Student: This site on a SnoaL-like domain-containing protein from bacteria mixes hydrophobic strands with charged and polar side chains. How can a nanobody cover the greasy parts without stranding the polar ones?

The target is: MTENKQTIQNYIDGFIASDHHKILSCLTDDVTWDIPGMFSISGKEAFDKEIENDNFEGSPTIQIIRMVEENDIVIAEGAVQGKMKNGGLLDALFCDVFHMRGGKIKHLTSYLMNK

The starting nanobody is: EVQLVESGGGLVQAGESLRLSCAASGSISSVFDMGWYRQPPGKQREGVAAILLQVLEIYAESVKGRFAISKANAKNTVYLQMNSLRPEDTAVYYCKVEIGGEGYWGQGTQVTVSS

Predicted structure:
Amino acid sequence: MTENKQTIQNYIDGFIASDHHKILSCLTDDVTWDIPGMFSISGKEAFDKEIENDNFEGSPTIQIIRMVEENDIVIAEGAVQGKMKNGGLLDALFCDVFHMRGGKIKHLTSYLMNK
Amino acid sequence: EVQLVESGGGLVQAGESLRLSCAASGSISSVFDMGWYRQPPGKQREGVAAILLQVLEIYAESVKGRFAISKANAKNTVYLQMNSLRPEDTAVYYCKVEIGGEGYWGQGTQVTVSS
Repeated sequence: MTENKQTIQNYIDGFIASDHHKILSCLTDDVTWDIPGMFSISGKEAFDKEIENDNFEGSPTIQIIRMVEENDIVIAEGAVQGKMKNGGLLDALFCDVFHMRGGKIKHLTSYLMNK
Repeated sequence: EVQLVESGGGLVQAGESLRLSCAASGSISSVFDMGWYRQPPGKQREGVAAILLQVLEIYAESVKGRFAISKANAKNTVYLQMNSLRPEDTAVYYCKVEIGGEGYWGQGTQVTVSS
């Protein structure tokens, strides 16, 4: 597994464990996160505020279906599940496009859909 | 700070429909999560429907297939279409948005469904 892919695996493992330090250690200081046409955030401080979601019980379960890498870009396809506090279920697919710098995530673009 | 005002509640008969609106005093284009909660008589507030990351729709199991959440960012408004209403849907319905980890709530609108 390449250094970049290992960073993405550590990043995903951090969300599963609700481990803020582990997640933030995978990011550059000037990281950006975009959901195209919807929103973007910038910097570790803003990112940290979005790691947990008050609407959910516990941490998500996440499966990586595949990762492909070319140069400084890693693309991860996967699935995520979560339980809302009052019984609703998140069950979604994602395709995350990571632009890497020095083994860390510089820019994340997320494409998500309900399954 | 964002102010939210719900409207569209009322008294209806079982099987009928209502559409709730939640007007925001500021832009919702940067809102991370938005949703609808309800508080049935004598019970705790519970989640009904949410849009996560501006794109993922999540519903409580009891409303799946009957309720639909939507948004119009240009109008700074979140909607809840409630079809096939049941007496068990009787509650005060609240709009919530989350910006930068901070939650903002509306005042609530009463929905009463008679048999």

Tutor: All structures and binding effects here are computed, and none has been tested experimentally. Substitutions are always in the binder, and the residues they contact are the target's.

Student: What does p.Glu57Trp do? In CDR2, Glu57 makes a backbone hydrogen bond to target Asn114.

Tutor: Predicted affinity falls. No reliable binding arrangement emerges, perhaps because the indole is too bulky here.

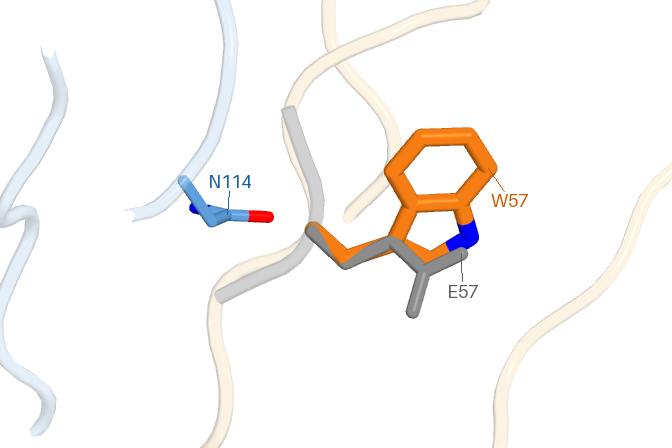
Binder p.Glu57Trp is overlaid on the earlier pose, with the old side chain gray, the new one orange and target Asn114 blue. The close-ups each come from a single predicted structure, whose polar contacts are dashed; the text goes by what most predictions agree on, which may be fewer bonds.

Student: What about p.Leu53Met, p.Leu56Phe and p.Gly100Glu? In CDR2, Leu53 contacts target Trp33, Ile35, Phe39 and Leu112, and Leu56 contacts Ala92, Leu112 and Met113. CDR3's Gly100 grazes Lys49 and Glu50.

Tutor: This variant scores below the start and cannot be placed confidently. Reshaping both leucines may spoil their fit.

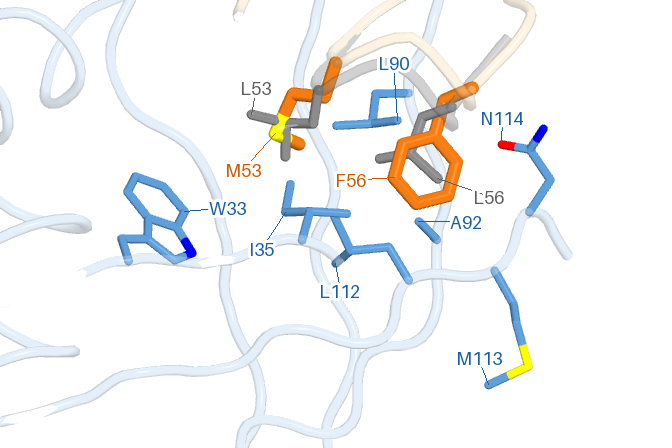
Binder p.Leu56Phe and p.Leu53Met appear with target Trp33, Ile35, Ala92 and Leu112.

Student: And p.Phe32Leu, p.Asp33Glu, p.Leu52Ser and p.Gly101Phe? In CDR1, Phe32 lies against target Trp33, Phe39 and Glu50, and Asp33 hydrogen-bonds to Asn53. CDR2's Leu52 meets Phe56, and CDR3's Gly101 brushes Glu50.

Tutor: Predicted affinity is lower than at the start. With the pose uncertain, no single substitution can be blamed.

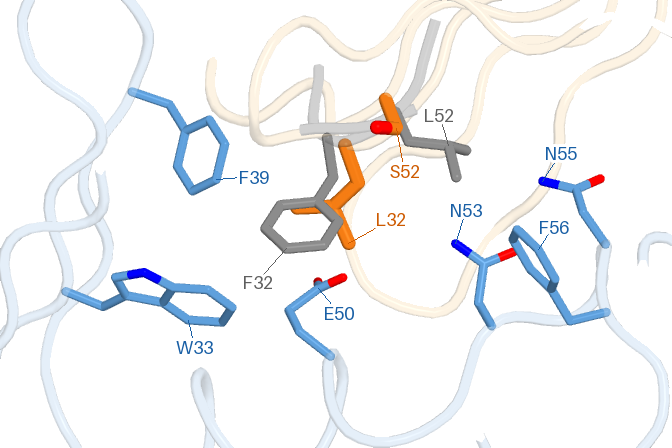
Binder p.Phe32Leu and p.Leu52Ser are overlaid on the earlier pose with target Trp33, Phe39 and Phe56.

Student: What if p.Glu57Thr replaces the glutamate that bonds to target Asn114?

Tutor: The modelled interface improves, making this the best design so far. Thr57 keeps the backbone bond and adds another hydrogen bond to Asn114, which its short, hydroxyl-bearing side chain probably suits. Binder Leu52 also gains contact with Leu90.

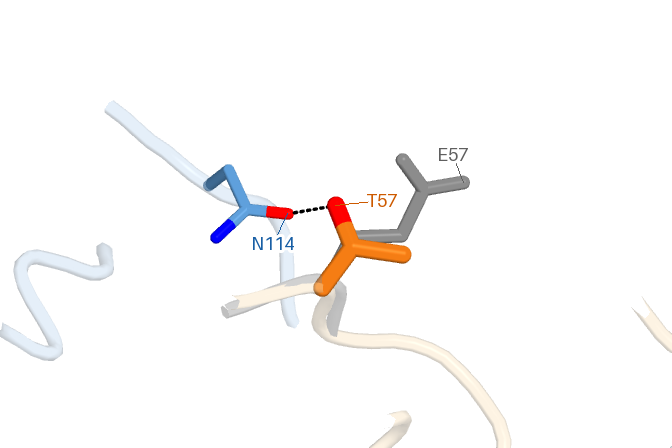
Binder p.Glu57Thr appears with target Asn114.

Student: Keeping that, what about p.Ser29Gly, p.Phe32Ile, p.Leu56Val and p.Gly101Ser? CDR1's Ser29 skims target Phe39, Phe32 meets Trp33, Phe39, Ile41 and Glu50, Leu56 now also reaches Leu90 and Asn114, and Gly101 grazes Lys49 and Glu50.

Tutor: Predicted affinity falls sharply, and no dependable pose remains. Smaller side chains may leave gaps, but their effects cannot be separated.

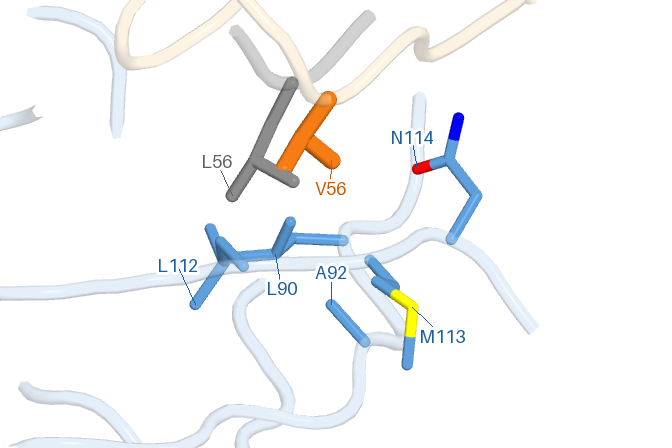
Binder p.Leu56Val appears with target Leu90, Ala92 and Leu112.

Student: And p.Ile58Pro? CDR2's Ile58 covers target Phe56, Met84, Gly88, Leu89 and Leu90.

Tutor: It scores below the best design so far. Pro58 retains only Met84 and Leu90, and contacts shift elsewhere, with binder Phe32 losing Glu50. Proline's ring may cover too little and constrain the backbone.

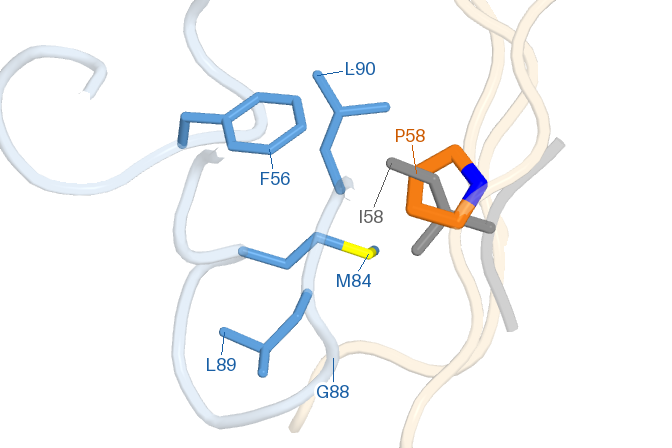
Binder p.Ile58Pro appears with target Phe56, Met84 and Leu90.

Student: What does p.Leu53Asp do? Here Leu53 rests against target Trp33 and Leu112.

Tutor: This is expected to be a much weaker binder, with no trustworthy pose. Burying a carboxylate among hydrophobic side chains probably strips away its water without compensation.

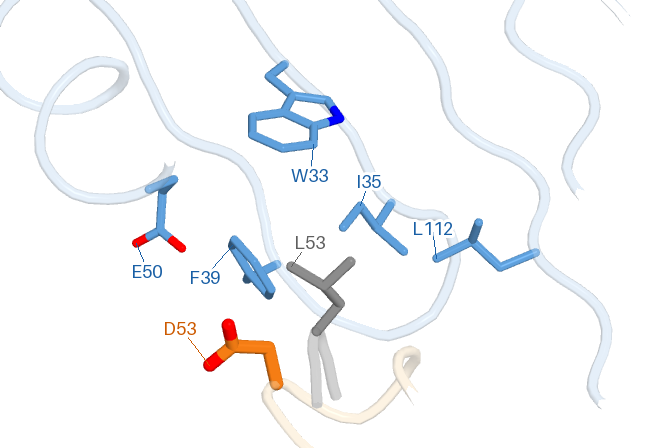
Binder p.Leu53Asp appears with target Trp33, Ile35, Phe39 and Leu112.

Student: How about p.Phe32Met, p.Leu56Trp, p.Ile58Leu and p.Gly100Leu? The old residues meet, respectively, the target's Trp33 patch, its Leu112 strand, its Met84 patch and, faintly, Lys49 and Glu50.

Tutor: The modelled interface deteriorates greatly, leaving its contacts uncertain. Tryptophan may crowd the strand, though any of the four could contribute.

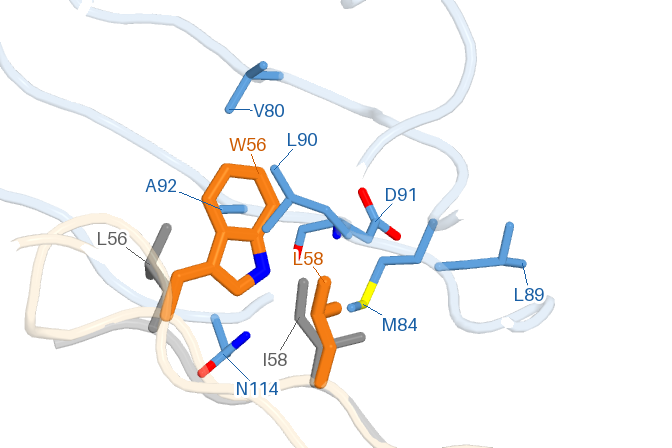
Binder p.Leu56Trp and p.Ile58Leu are overlaid on the earlier pose with target Met84, Leu90 and Ala92.

Student: And p.Ser29Phe, p.Asp33Asn and p.Gly100Ala? Ser29 skims target Phe39, Asp33 bonds to Asn53, and Gly100 brushes Lys49 and Glu50.

Tutor: Predicted affinity is far lower. There is no convincing pose to explain why.

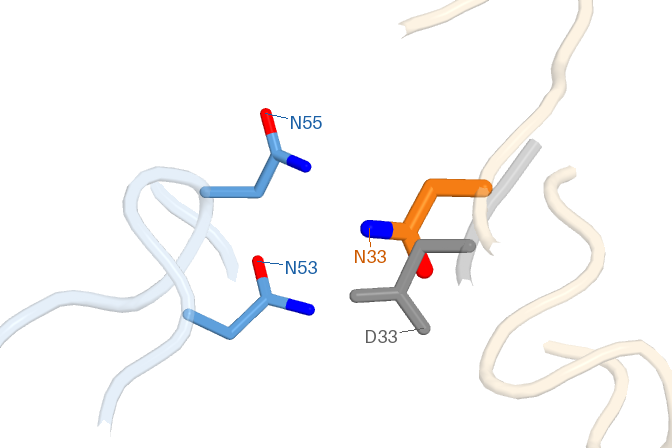
Binder p.Asp33Asn appears with target Asn53 and Asn55.

Student: What about p.Ser29Phe, p.Asp33Val, p.Ile58Val and p.Glu98Arg? Ser29 and Asp33 have those same contacts, Ile58 covers the target's Met84 patch, and CDR3's Glu98 lightly touches Asn53 and Asp54.

Tutor: Predicted affinity rises, and all four are carried forward. Phe29 lies across target Gly37, Met38 and Phe39. Arg98 forms a salt bridge with Glu50 and hydrogen-bonds to the backbones of Lys49 and Glu52. Val33 loses the Asn53 bond, while Val58 keeps Met84, Leu89 and Leu90. A positive charge plausibly suits this acidic stretch, but no substitution is isolated, and Phe29 also occurs in the preceding variant.

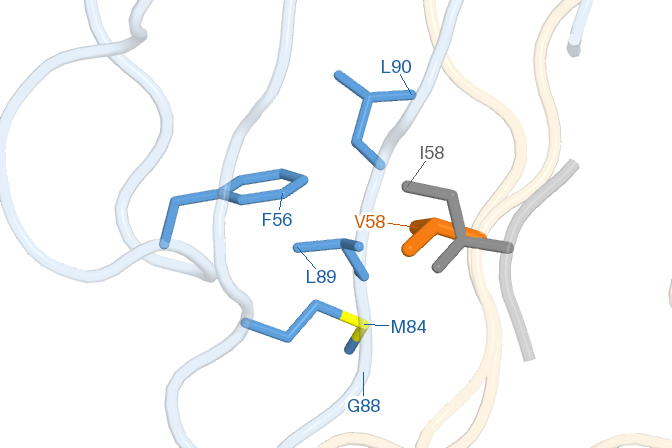
Binder p.Ile58Val appears with target Met84, Leu89 and Leu90.

Student: And p.Leu56Ser, p.Arg98Asn and p.Gly101Lys? Leu56 sits against target Leu90 and Leu112, Arg98 pairs with Glu50, and Gly101 grazes Lys49 and Glu50.

Tutor: The variant scores far below the best design so far and has no reliable placement. Removing both hydrophobic contact and a salt bridge may be responsible.

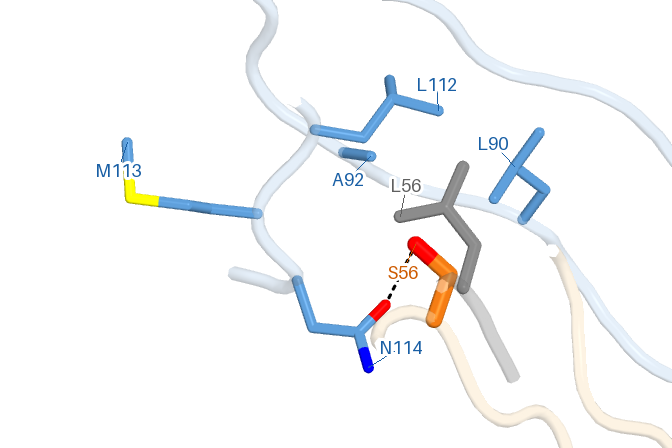
Binder p.Leu56Ser appears with target Leu90, Ala92 and Leu112.

Student: What of p.Phe29Ala, p.Gln54Ile, p.Leu56Gln and p.Tyr59Phe? Phe29 and CDR2's Gln54 contact target Met38 and Phe39, Leu56 meets Leu90 and Leu112, and CDR2's Tyr59 skims Met84, Gly88 and Leu89.

Tutor: Predicted affinity falls steeply. The pose is unresolved, possibly because positions 29 and 56 give up nonpolar surface.

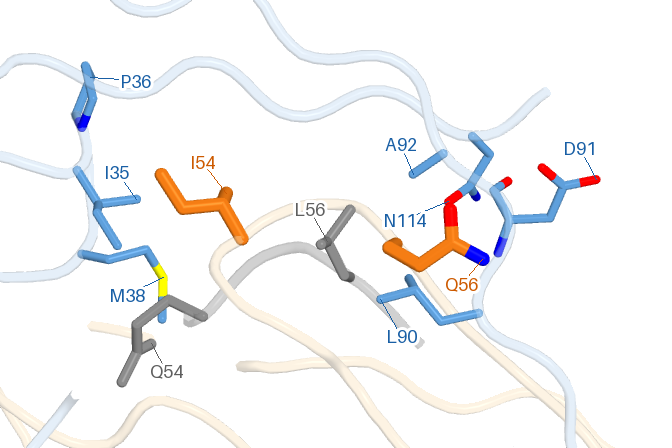
Binder p.Leu56Gln and p.Gln54Ile appear with target Met38, Leu90 and Ala92.

Student: And p.Leu56Ile, p.Arg98His and p.Ile99Val? Leu56's partners include target Ala92, Arg98 engages Lys49, Glu50 and Glu52, and neighbouring Ile99 has no steady partner.

Tutor: The modelled interface deteriorates markedly. Ile56 loses Ala92, His98 trades arginine's bonds for contact with Asn53 and a hydrogen bond to Asp54, and Val99 stays unengaged. Binder residues 53 to 55 each lose a contact too, suggesting that CDR2 sits less snugly.

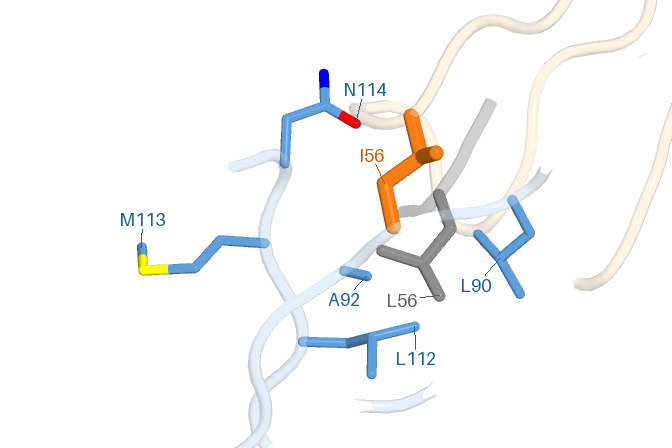
Binder p.Leu56Ile appears with target Leu90, Ala92 and Leu112.

Student: How do p.Ser30Asn, p.Leu52Ile and p.Gly103Asn fare? CDR1's Ser30 brushes target Phe39, Leu52 contacts Phe56 and Leu90, and CDR3's Gly103 makes no lasting contact.

Tutor: This is expected to be a stronger binder and becomes the best design so far. Asn30 hydrogen-bonds to the backbone of target Ser40, Ile52 adds Met84, and Asn103 hydrogen-bonds to Asp54. The amides and the extra packing may share the credit.

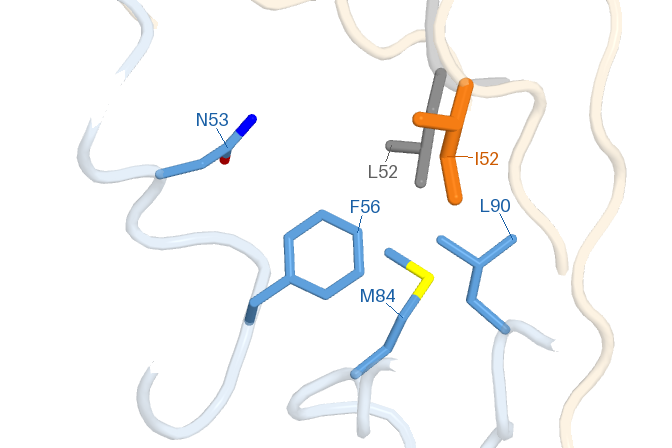
Binder p.Leu52Ile appears with target Phe56, Met84 and Leu90.

Student: What about p.Val33Asn, p.Met34Leu and p.Gly100Ala? Val33 now rests against target Asn55, adjacent Met34 has no steady contact, and Gly100 grazes Lys49 and Glu50.

Tutor: Predicted affinity is lower. Asn33 hydrogen-bonds to target Asn53, Leu34 remains unengaged, and Ala100 skims Lys49. Binder Phe29 and Asn30 both lose Ser40, which may outweigh the new contacts.

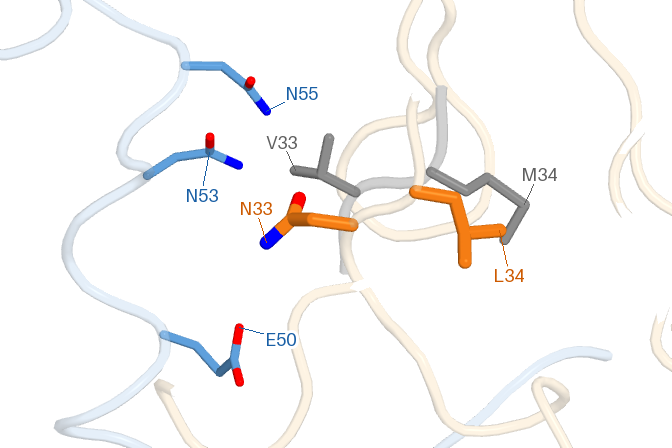
Binder p.Val33Asn and p.Met34Leu appear with target Glu50, Asn53 and Asn55.

Student: And p.Phe32Ile alone? Phe32 contacts target Trp33, Phe39 and Glu50.

Tutor: Predicted affinity is essentially unchanged, so Phe32 stays. Ile32 keeps Phe39 and Glu50 but loses Trp33, suggesting that the ring is dispensable.

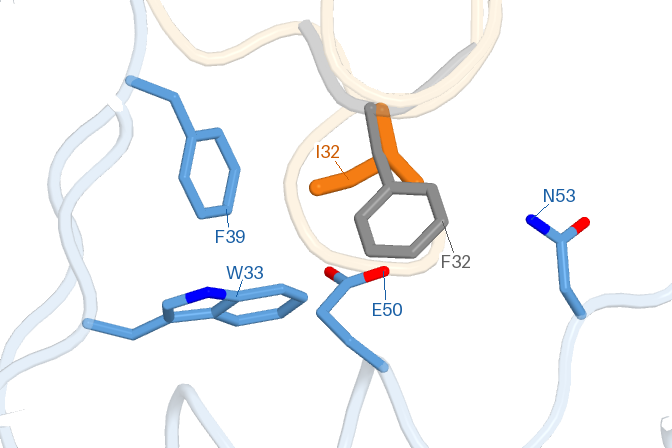
Binder p.Phe32Ile appears with target Trp33, Phe39 and Glu50.

Student: Which design is best overall?

Tutor: It combines p.Ser29Phe, p.Ser30Asn, p.Asp33Val, p.Leu52Ile, p.Glu57Thr, p.Ile58Val, p.Glu98Arg and p.Gly103Asn. Its interface is confidently modelled, and its predicted affinity is far higher than at the start.

Its sequence is: EVQLVESGGGLVQAGESLRLSCAASGSIFNVFVMGWYRQPPGKQREGVAAIILQVLTVYAESVKGRFAISKANAKNTVYLQMNSLRPEDTAVYYCKVRIGGENYWGQGTQVTVSS

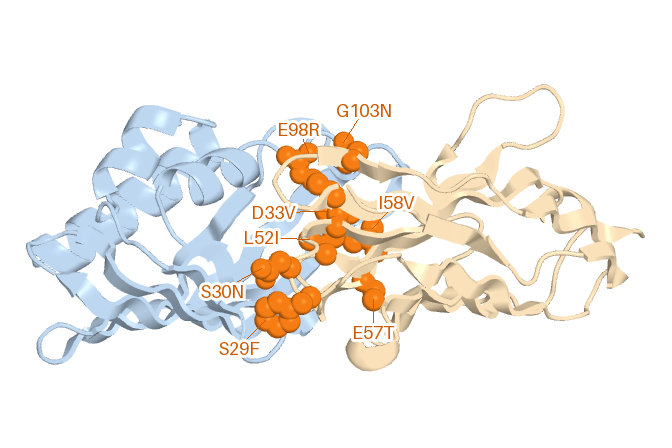
The whole final complex shows the target in pale blue, the binder in pale orange and side chains differing from the start as orange spheres.

Student: So what does this target want?

Tutor: The predictions favor a hydrophobic CDR2: Leu53 against target Trp33 and Leu112, Leu56 against Leu90, Ala92 and Leu112, and Ile52 and Val58 over Met84. Small, polar Thr57 suits target Asn114. In CDR1, Phe29 and either phenylalanine or isoleucine at 32 cover target Phe39.

They also favor hydrogen-bond donors around that core, although these arrive only in combinations: Asn30 for target Ser40, and Arg98 and Asn103 for the acidic stretch from Glu50 to Asp54.

They disfavor aspartate at binder position 53, tryptophan at 57 and proline at 58. Every variant replacing Leu56 also scores lower, always alongside other substitutions, so keeping it is the cautious choice.